Designing an antibody Fv against a Caldilineaceae NUDIX protein

The target, a NUDIX domain-containing protein from a Caldilineaceae bacterium: MNEPEMTTWDGKTVSRTEPHGASIIVYRQNDKVIELLILHRAHADEPNGDWAWTPPSGARYPGEEPADCARRELWEETGLRLDIRYIPRAVQSWYLYAAQAAPHDEIVLDGEHDQYAWAPVAEAVRRCRPAPVSDGIQTVVDALGL

The starting antibody Fv: VH: DVQLQESGPSLVKPSQTLSLTCSVTGDSLSSRIISWIRKFPGNRLEYMGYVASEGTTNYNPSLKSRISITRDTSKNQYYLDLNSVTTEDTATYYCANNKLAYWGQGTLVTVSA VL: DIVLTQSPATLSVTPGNSVSLSCRASQSVDFFLHWYQQKSHESPRLLIKYAKILESGIPSRFSGSGSGTDFTLSINSVETEDFGMYFCQQPGTNNYTFGGGTKLEIK

Predicted starting complex, target first:
């Protein structure tokens, strides 16, 4: 049985079967504040517009397990190799994972991102648009009690 | 499409500094982090290090005392300096993107008296 | 550093036959293991990424398998254009390392 494919703007073959990708909500505890990792896309049309700031995320290759996709994208976009936890929800087109980073973990951005921030939860939710992105963040925050 | 091209001298004397340039053209997204790799006679590959657009570097520990990787963002050029070379530094030198998916053509540098 | 040991050092094969090349890591690299081909006078070419994901443009006769410490690159029905060097590579936290290579040559 062949898995259907589609191609990204940069020529990557990706899965058309669900989930199409994954997001990884990376958190750390800095003193008494929970901070979330958010990344800025290098070529965002508007610097703080829709899709400009998001958690680490990316599309799934055909035949790739969703958890493998999450760990791969996390490493590609941030250089981090963390244990991940699946956060179930009703939406099946895009999976959510959580991962905890240490305060000293270094971020090495890929070429598709030009900035990153460790932001408090409320700020991360406010800065990451549109609603599907911020709803995903809030889902993980709620599930973990952050 | 991104293209990478190495340039610099093909012959360097022992104890001198080997200096190479990687010129990058095309899609700038995949050129934000540039790595240097070398291939010795006998087909051994060695990762040398990278520089990111914001200036962060990471060097192979075996080279850290002699290597410097820098960039000029206005020219989209990346530079490798390797100090105090010996004949053991004779190799083909490549620049590549951080995923090592796009490589330059390579330039042979011979270190000889 | 993580040492990648490739075997055999040289593999002779008649075109049309299938082969497998081995890469063993000194400690687990999970699925973070890539395969490259390098022909004479060419730059390395990425074939397989993350142990088993075929790079765009690479013929489907190439496949990868394995995880942890033991990895295999398979070439089904070797073609004359496949002869050359094959390297495995792992992207480590501090240092990317390459295997010593396997030379695939005509029998």
């Amino acid at each position: 049985m062949n898995e259907p494919e589609m191609t990204t703007w940069d020529g990557k073959t990706v899965s058309r079967t669900e989930p199409h990708g994954a997001s990884i909500i990376v958190y750390r505890q800095n003193d008494k504040v929970i901070e979330l990792l958010i990344l800025h896309r290098a070529h965002a049309d508007e610097p703080n517009g829709d899709w400009a700031w998001t958690p680490p995320s990316g599309a799934r290759y055909p035949g790739e397990e969703p958890a493998d996709c999450a760990r791969r994208e996390l490493w590609e976009e941030t250089g981090l190799r963390l244990d991940i936890r699946y956060i179930p929800r009703a939406v099946q087109s895009w999976y959510l994972y959580a991962a905890q980073a240490a305060p000293h973990d270094e971020i090495v951005l890929d070429g598709e991102h030009d900035q990153y921030a460790w932001a408090p939860v409320a700020e991360a939710v406010r800065r990451c648009r549109p609603a599907p992105v911020s709803d995903g963040i809030q889902t993980v925050v709620d599930a973990l009690g952050l | 499409d991104v293209q990478l091209q190495e340039s610099g001298p093909s012959l360097v004397k022992p104890s001198q500094t080997l200096s190479l340039t990687c010129s990058v053209t095309g899609d700038s997204l995949s050129s934000r982090i540039i790595s240097w790799i070398r291939k010795f006679p006998g087909n051994r590959l060695e990762y040398m290090g990278y520089v990111a657009s914001e200036g962060t570097t990471n060097y192979n520990p075996s080279l850290k005392s002699r290597i410097s990787i820098t960039r000029d963002t206005s020219k989209n050029q990346y530079y490798l300096d390797l100090n105090s070379v010996t004949t053991e530094d004779t190799a083909t030198y490549y620049c590549a993107n951080n995923k090592l998916a796009y490589w330059g053509q390579g330039t042979l540098v011979t270190v000889s008296a | 550093d993580i040492v990648l040991t490739q075997s055999p050092a040289t593999l002779s094969v008649t075109p049309g036959n299938s082969v497998s090349l081995s890469c063993r890591a000194s400690q687990s690299v999970d699925f973070f293991l890539h395969w490259y081909q390098q022909k004479s006078h060419e730059s390395p070419r990425l074939l397989i990424k993350y142990a088993k994901i075929l790079e765009s443009g690479i013929p489907s006769r190439f496949s990868g398998s394995g995880s942890g410490t033991d990895f295999t690159l398979s070439i089904n029905s070797v073609e004359t254009e496949d002869f050359g060097m094959y390297f495995c590579q792992q992207p480590g936290t501090n240092n990317y390392t390459f295997g010593g290579g396997t030379k695939l040559e005509i029998k």

The site combines helical residues (Asp68, Arg71, Arg72, Trp75, Glu76) with loop residues, including Tyr61, Glu64, Arg81 and Val108 to His113. Binder residues carry H: for the heavy chain or L: for the light, and target residues have no prefix. Numbering runs sequentially along each chain.

All structures and binding outcomes here are computed predictions, not measurements. Each design is made from the template, meaning the best design so far.

1. L:Tyr50, in CDR-L2, lies against Arg72, Trp75 and Glu76 and hydrogen-bonds to Glu76. How is predicted binding affected by L:Tyr50Leu? Very negatively, so the template stays. No reliable pose emerges. Leucine has neither ring nor hydroxyl, and probably cannot replace tyrosine's broad, partly polar contact with the helix.

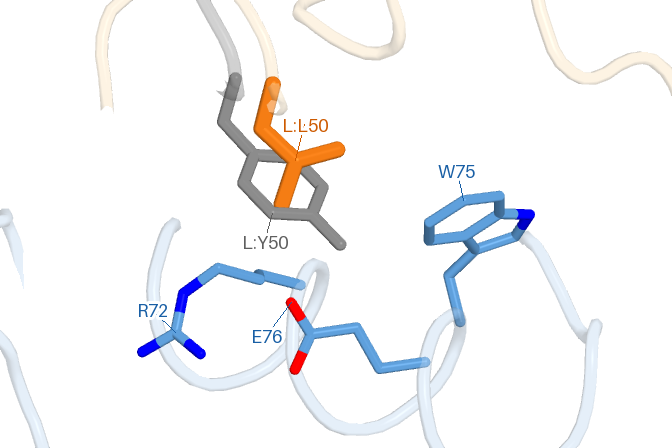
L:Tyr50Leu beside Arg72, Trp75 and Glu76, with the old side chain gray, the new one orange and target residues blue. Throughout, dashed lines are the polar contacts of just the one model drawn; the text goes by what most predictions agree on, which may be fewer bonds.

2. L:Phe31, in CDR-L1, rests on Asp68, Arg71 and Arg72. Could L:Phe31Ile give the binder a tighter hold? Yes, a tighter hold is predicted, and this design becomes the template. Isoleucine keeps Asp68 and Arg72, and its compact, branched shape may fit among these charged side chains better than a ring.

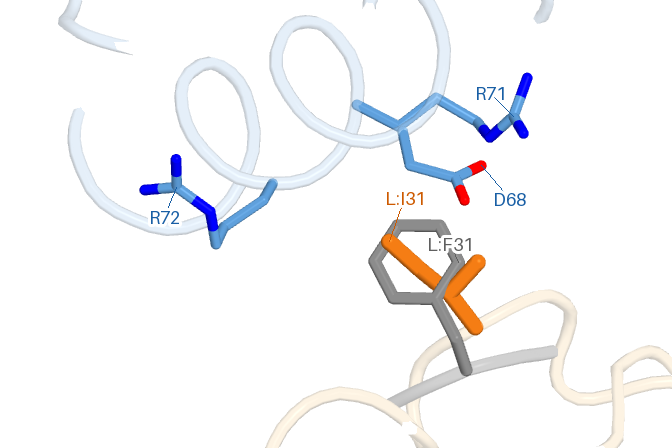
L:Phe31Ile with Asp68, Arg71 and Arg72.

3. Neighboring L:Phe32 touches Arg71, Trp75 and Arg81. Does L:Phe32Gln raise, lower or preserve predicted binding? It lowers it sharply, and the edit is dropped. The binder can no longer be placed with confidence. Flat rings pack well against tryptophan and arginine, which flexible, polar glutamine presumably does less well.

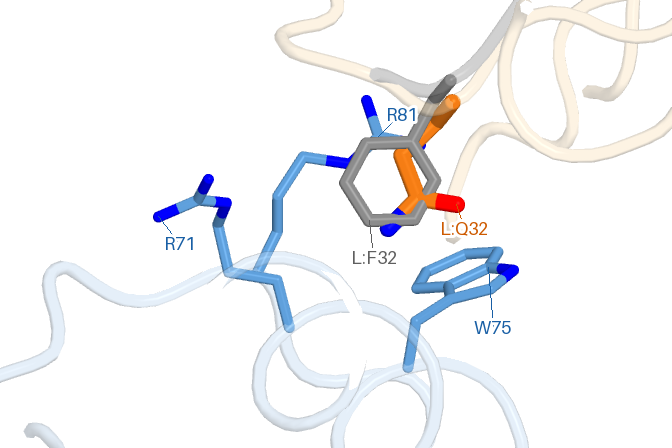
L:Phe32Gln with Arg71, Trp75 and Arg81.

4. H:Lys99, in CDR-H3, meets Glu76, while L:Phe32 sits against Arg71, Trp75 and Arg81. How does H:Lys99Leu/L:Phe32Tyr affect computed binding? Very negatively, and neither edit is kept. There is no dependable pose to inspect. Losing a positive charge near Glu76 could be responsible, as could forcing a hydroxyl into a close fit.

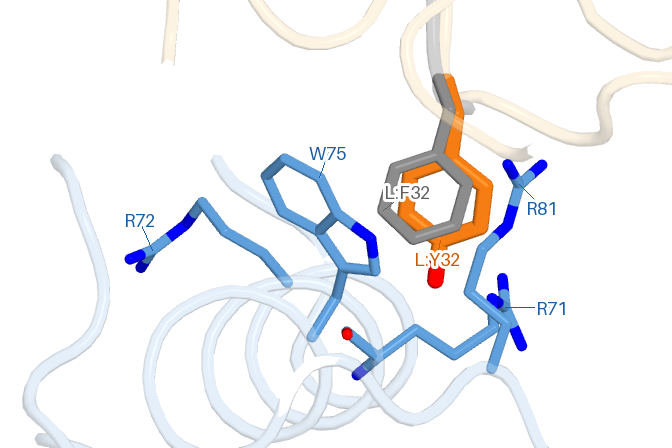
L:Phe32Tyr laid onto the earlier design's pose, with Arg71, Arg72, Trp75 and Arg81.

5. H:Asn98, also in CDR-H3, makes no lasting contact with the target. Could H:Asn98Arg tighten the hold? Yes, the modelled hold is tighter, and the edit joins the template. Arginine hydrogen-bonds to the backbone of Trp75 and Glu76. Its length probably lets it reach carbonyls near the helix end that asparagine cannot.

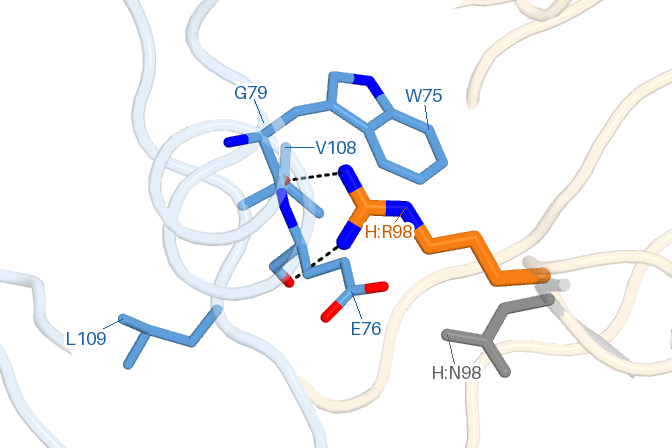
H:Asn98Arg with Trp75, Glu76, Gly79, Val108 and Leu109.

6. L:Ile31 now touches Asp68, and L:Tyr50 meets Arg72 and hydrogen-bonds to Glu76. L:Pro91, in CDR-L3, rests on Trp75 and bonds through its backbone to Arg81. Does L:Ile31Leu/L:Tyr50Arg/L:Pro91Ala raise, lower or preserve expected binding? It lowers it greatly, leaving the template unchanged. No convincing pose is found. Repulsion between L:Arg50 and Arg72 is plausible, but any of the edits could contribute.

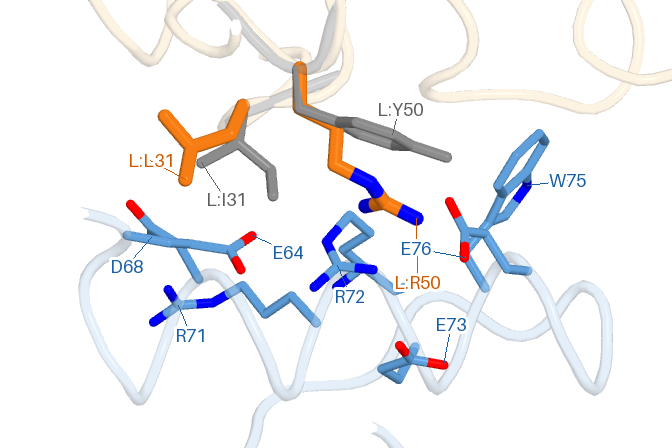
L:Ile31Leu/L:Tyr50Arg laid onto the earlier design's pose, near Asp68, Arg71, Arg72, Trp75 and Glu76.

7. H:Ser31, in CDR-H1, grazes Gly111, and H:Tyr50, in CDR-H2, grazes Val108. L:Tyr50 still engages Arg72 and Glu76. How is predicted binding affected by H:Ser31Pro/H:Tyr50Leu/L:Tyr50Phe? Negatively, so all are discarded. Neither new heavy-chain residue keeps a steady contact. L:Phe50 lies against Arg72, Trp75 and Glu76 but cannot hydrogen-bond to Glu76. The missing hydroxyl is a likely cost, though this design does not isolate it.

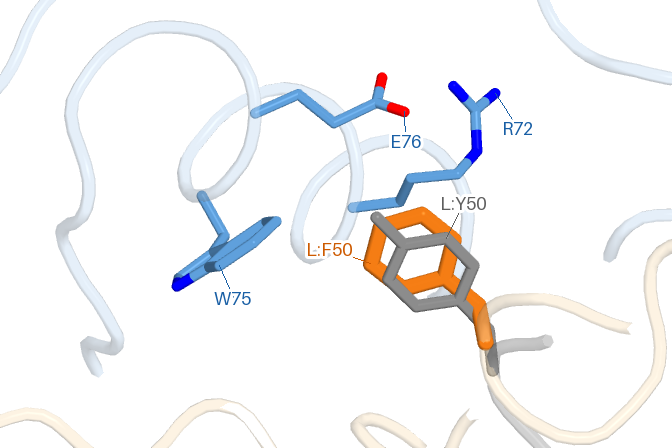
L:Tyr50Phe with Arg72, Trp75 and Glu76.

8. H:Lys99 now forms a salt bridge with Glu76, and L:Pro91 contacts Trp75 and Arg81. Could H:Lys99Arg/L:Pro91Ser give a tighter hold? Yes, the predicted hold tightens, and both edits enter the template. H:Arg99 bridges to both Glu76 and Asp110 and leans on Trp75. L:Ser91 keeps proline's contacts, while L:Gly92 and L:Thr93 gain backbone hydrogen bonds to Arg81 and L:Val29 loses its own. Arginine's broad charged tip may help, as may a more pliable CDR-L3.

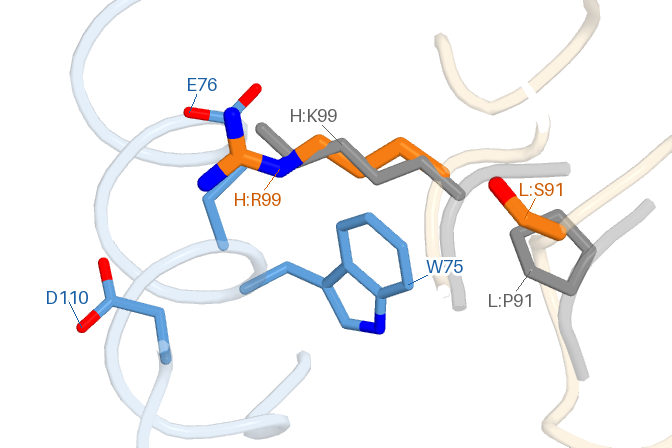
H:Lys99Arg/L:Pro91Ser with Trp75, Glu76 and Asp110.

9. L:Asp30, in CDR-L1, forms a salt bridge with Arg71, whereas H:Ser30 (CDR-H1) and H:Ser53 (CDR-H2) have no stable target partner. Does H:Ser30Lys/H:Ser53Lys/L:Asp30Ser raise, lower or preserve computed binding? It raises it, giving a new template. L:Ser30 only brushes Arg71 and neither lysine finds a partner, so the edited residues' contacts do not explain the gain. Elsewhere, H:Ile33 now touches Asp110 and H:Arg98 forms a salt bridge with it. A more positive binder may suit that acidic loop.

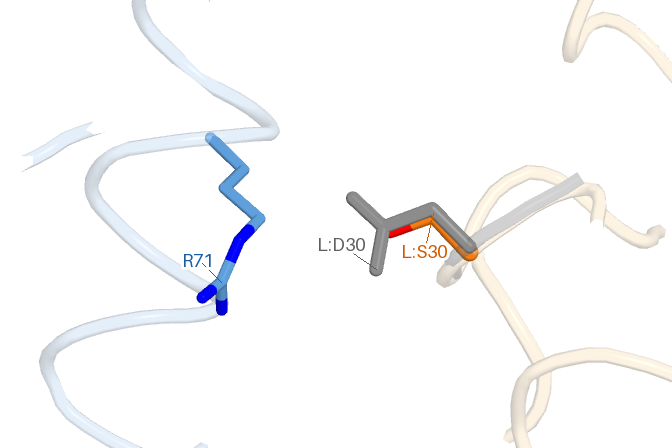
L:Asp30Ser with Arg71.

10. L:Tyr50 spans Arg72, Trp75 and Glu76, L:Ser91 touches Trp75, and both L:Ser91 and L:Gly92 make backbone bonds to Arg81. How does L:Tyr50His/L:Ser91Gln/L:Gly92Asp affect modelled binding? Very negatively, and the template stands. Histidine retains Arg72 and the hydrogen bond to Glu76 but loses Trp75, while the edited CDR-L3 residues keep their contacts. The smaller ring may pack too little, or replacing glycine may strain the loop.

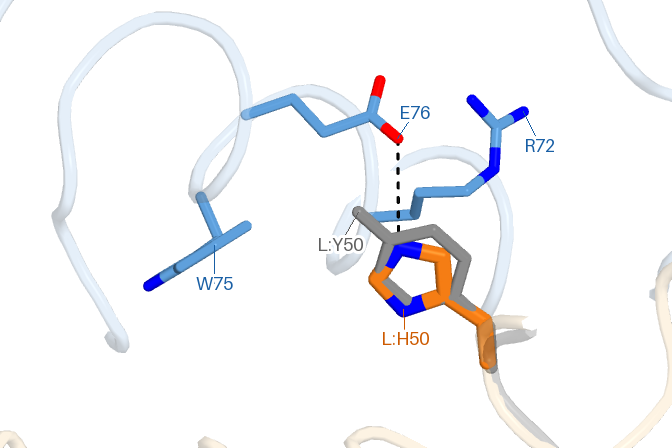
L:Tyr50His with Arg72, Trp75 and Glu76.

11. H:Glu54, in CDR-H2, just reaches Leu109, and L:Phe32 lies against Trp75 and Arg81. Could H:Glu54Ile/L:Phe32Leu tighten the hold? No, a looser hold is predicted, and both edits are set aside. H:Ile54 has no regular contact. Leucine keeps phenylalanine's partners, but packing is lost between H:Ile33 and Asp110 and between L:Lys49 and Tyr61. Without the flat ring the binder may sit less snugly, although the heavy-chain edit could also matter.

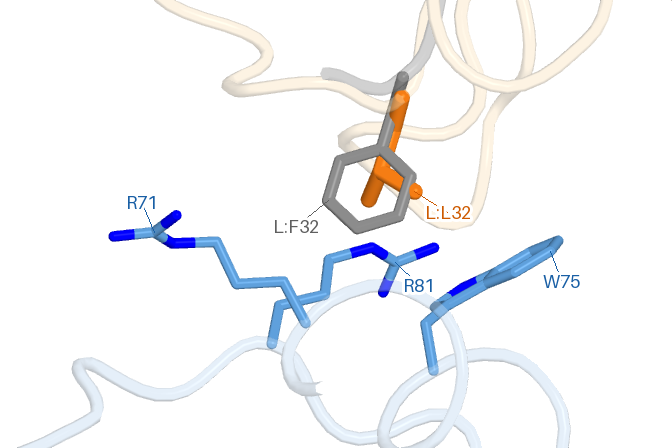
L:Phe32Leu with Arg71, Trp75 and Arg81.

12. H:Arg32, in CDR-H1, hydrogen-bonds to the backbone of His113, and L:Tyr50 covers Arg72, Trp75 and Glu76. Does H:Arg32Lys/L:Tyr50Asp raise, lower or preserve predicted binding? It lowers it steeply, so neither edit stays. Lysine loses the His113 bond, and H:Ile33 and H:Arg98 let go of Asp110. L:Asp50 still touches Arg72 but puts a negative charge beside Glu76, probably turning an attraction into repulsion.

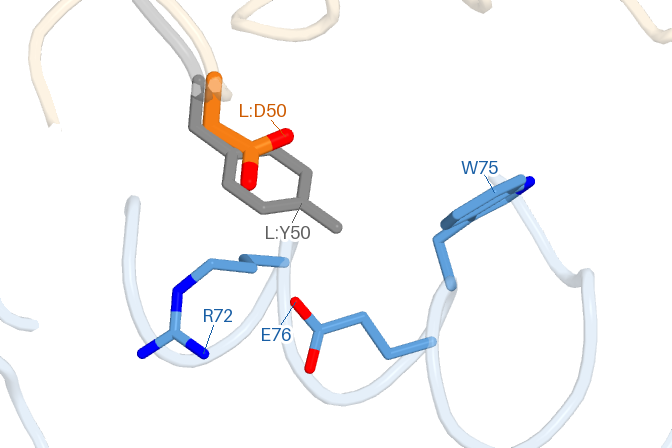
L:Tyr50Asp with Arg72, Trp75 and Glu76.

13. H:Arg98 and H:Arg99 each engage Trp75, Glu76 and Asp110, while L:Ser30 skims Arg71. How is expected binding affected by H:Arg98Gly/H:Arg99His/L:Ser30Asp? Negatively, and the template is retained. Glycine hardly reaches Asp110. Histidine rests on Trp75 and Glu76 and hydrogen-bonds to Asp110, but the CDR-H3 salt bridges are gone. L:Asp30 restores the bridge to Arg71, apparently without making up the loss.

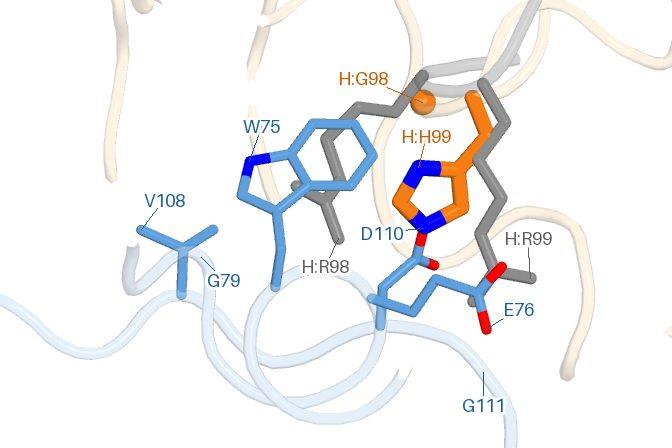
H:Arg98Gly/H:Arg99His with Trp75, Glu76, Gly79, Val108, Asp110 and Gly111.

14. H:Ile33, in CDR-H1, sits against Asp110. Could H:Ile33Val give a tighter hold? No, the computed hold stays similar, and the template keeps isoleucine. The shorter valine only brushes Val108 and Leu109, which suggests that packing against Asp110 from this position adds little.

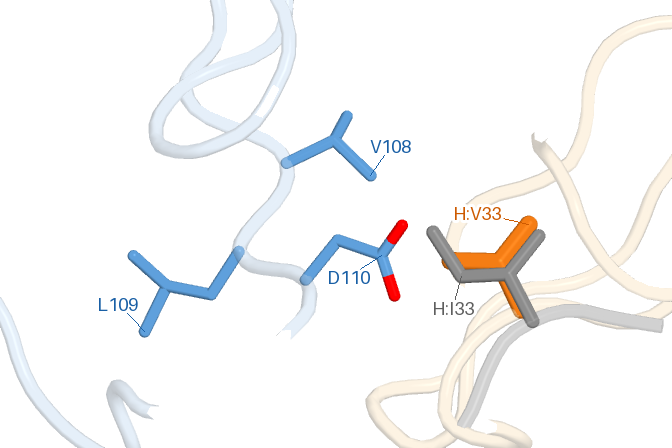
H:Ile33Val with Val108, Leu109 and Asp110.

15. L:Tyr50 packs against Arg72, Trp75 and Glu76, hydrogen-bonding to the glutamate. Does L:Tyr50Met raise, lower or preserve modelled binding? It lowers it, so tyrosine remains. Methionine reaches Arg72 and Trp75 but not Glu76, and H:Arg99 also loses its salt bridge to Glu76. Hydrophobic packing alone seems unable to replace tyrosine.

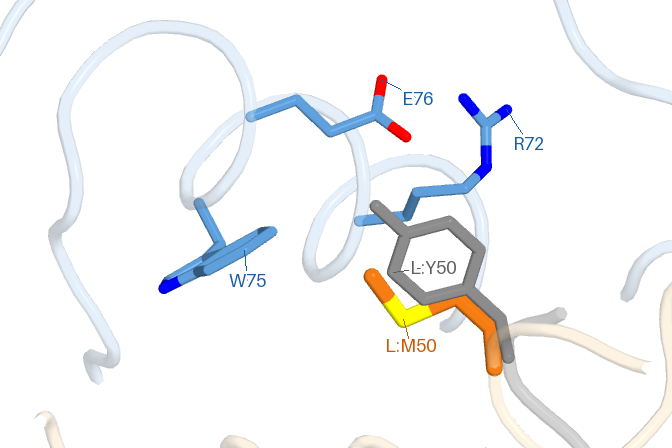
L:Tyr50Met with Arg72, Trp75 and Glu76.

16. H:Arg99 bridges Glu76 and Asp110, L:Ser30 grazes Arg71, and L:Ile31 meets Asp68, Arg71 and Arg72. How does H:Arg99Asn/L:Ser30Tyr/L:Ile31Asp affect predicted binding? Very negatively, and none of the edits is adopted. L:Tyr30 lies against Arg71, but H:Asn99 holds no steady contact and L:Asp31 sits near the like charges of Glu64 and Asp68. Lost salt bridges and new repulsion probably combine.

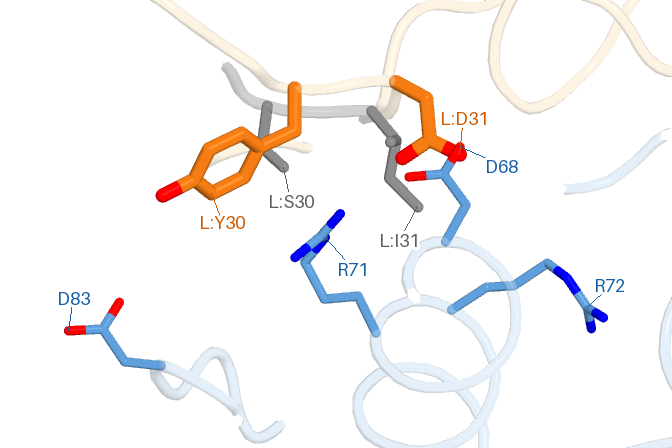
L:Ser30Tyr/L:Ile31Asp with Asp68, Arg71, Arg72 and Asp83.

The best overall is design 9, which has a confidently modelled interface and is predicted to bind far better than the start. It carries H:Ser30Lys/H:Ser53Lys/H:Asn98Arg/H:Lys99Arg and L:Asp30Ser/L:Phe31Ile/L:Pro91Ser.

Its sequence: VH: DVQLQESGPSLVKPSQTLSLTCSVTGDSLKSRIISWIRKFPGNRLEYMGYVAKEGTTNYNPSLKSRISITRDTSKNQYYLDLNSVTTEDTATYYCANRRLAYWGQGTLVTVSA VL: DIVLTQSPATLSVTPGNSVSLSCRASQSVSIFLHWYQQKSHESPRLLIKYAKILESGIPSRFSGSGSGTDFTLSINSVETEDFGMYFCQQSGTNNYTFGGGTKLEIK

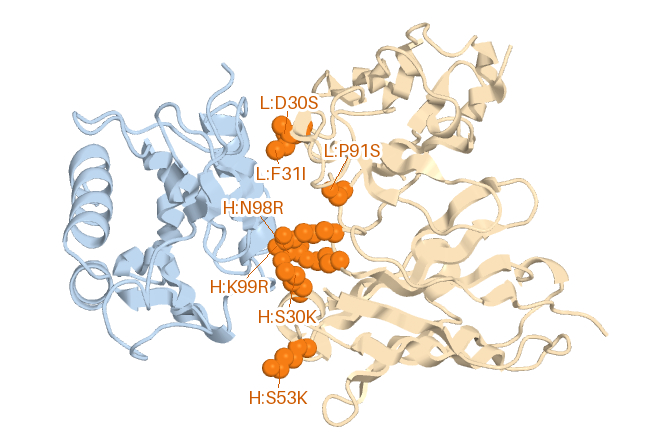
The whole final complex, with the target pale blue, the binder pale orange and side chains that differ from the start as orange spheres.

The predictions favor a binder that surrounds Trp75 and Glu76 with both chains. On the light chain, they favor L:Tyr50 for its ring and hydrogen bond, L:Phe32 against Trp75 and Arg81, and compact, uncharged L:Ile31 beside Asp68, with the CDR-L3 backbone bonding to Arg81. On the heavy chain, they favor long, positive side chains, H:Arg98 and H:Arg99, linking Glu76 to Asp110. H:Ile33 tolerates valine, and the salt bridge to Arg71 appears dispensable. They argue against replacing L:Tyr50 or L:Phe32, shortening the CDR-H3 arginines, or placing acidic side chains beside Glu64, Asp68 or Glu76.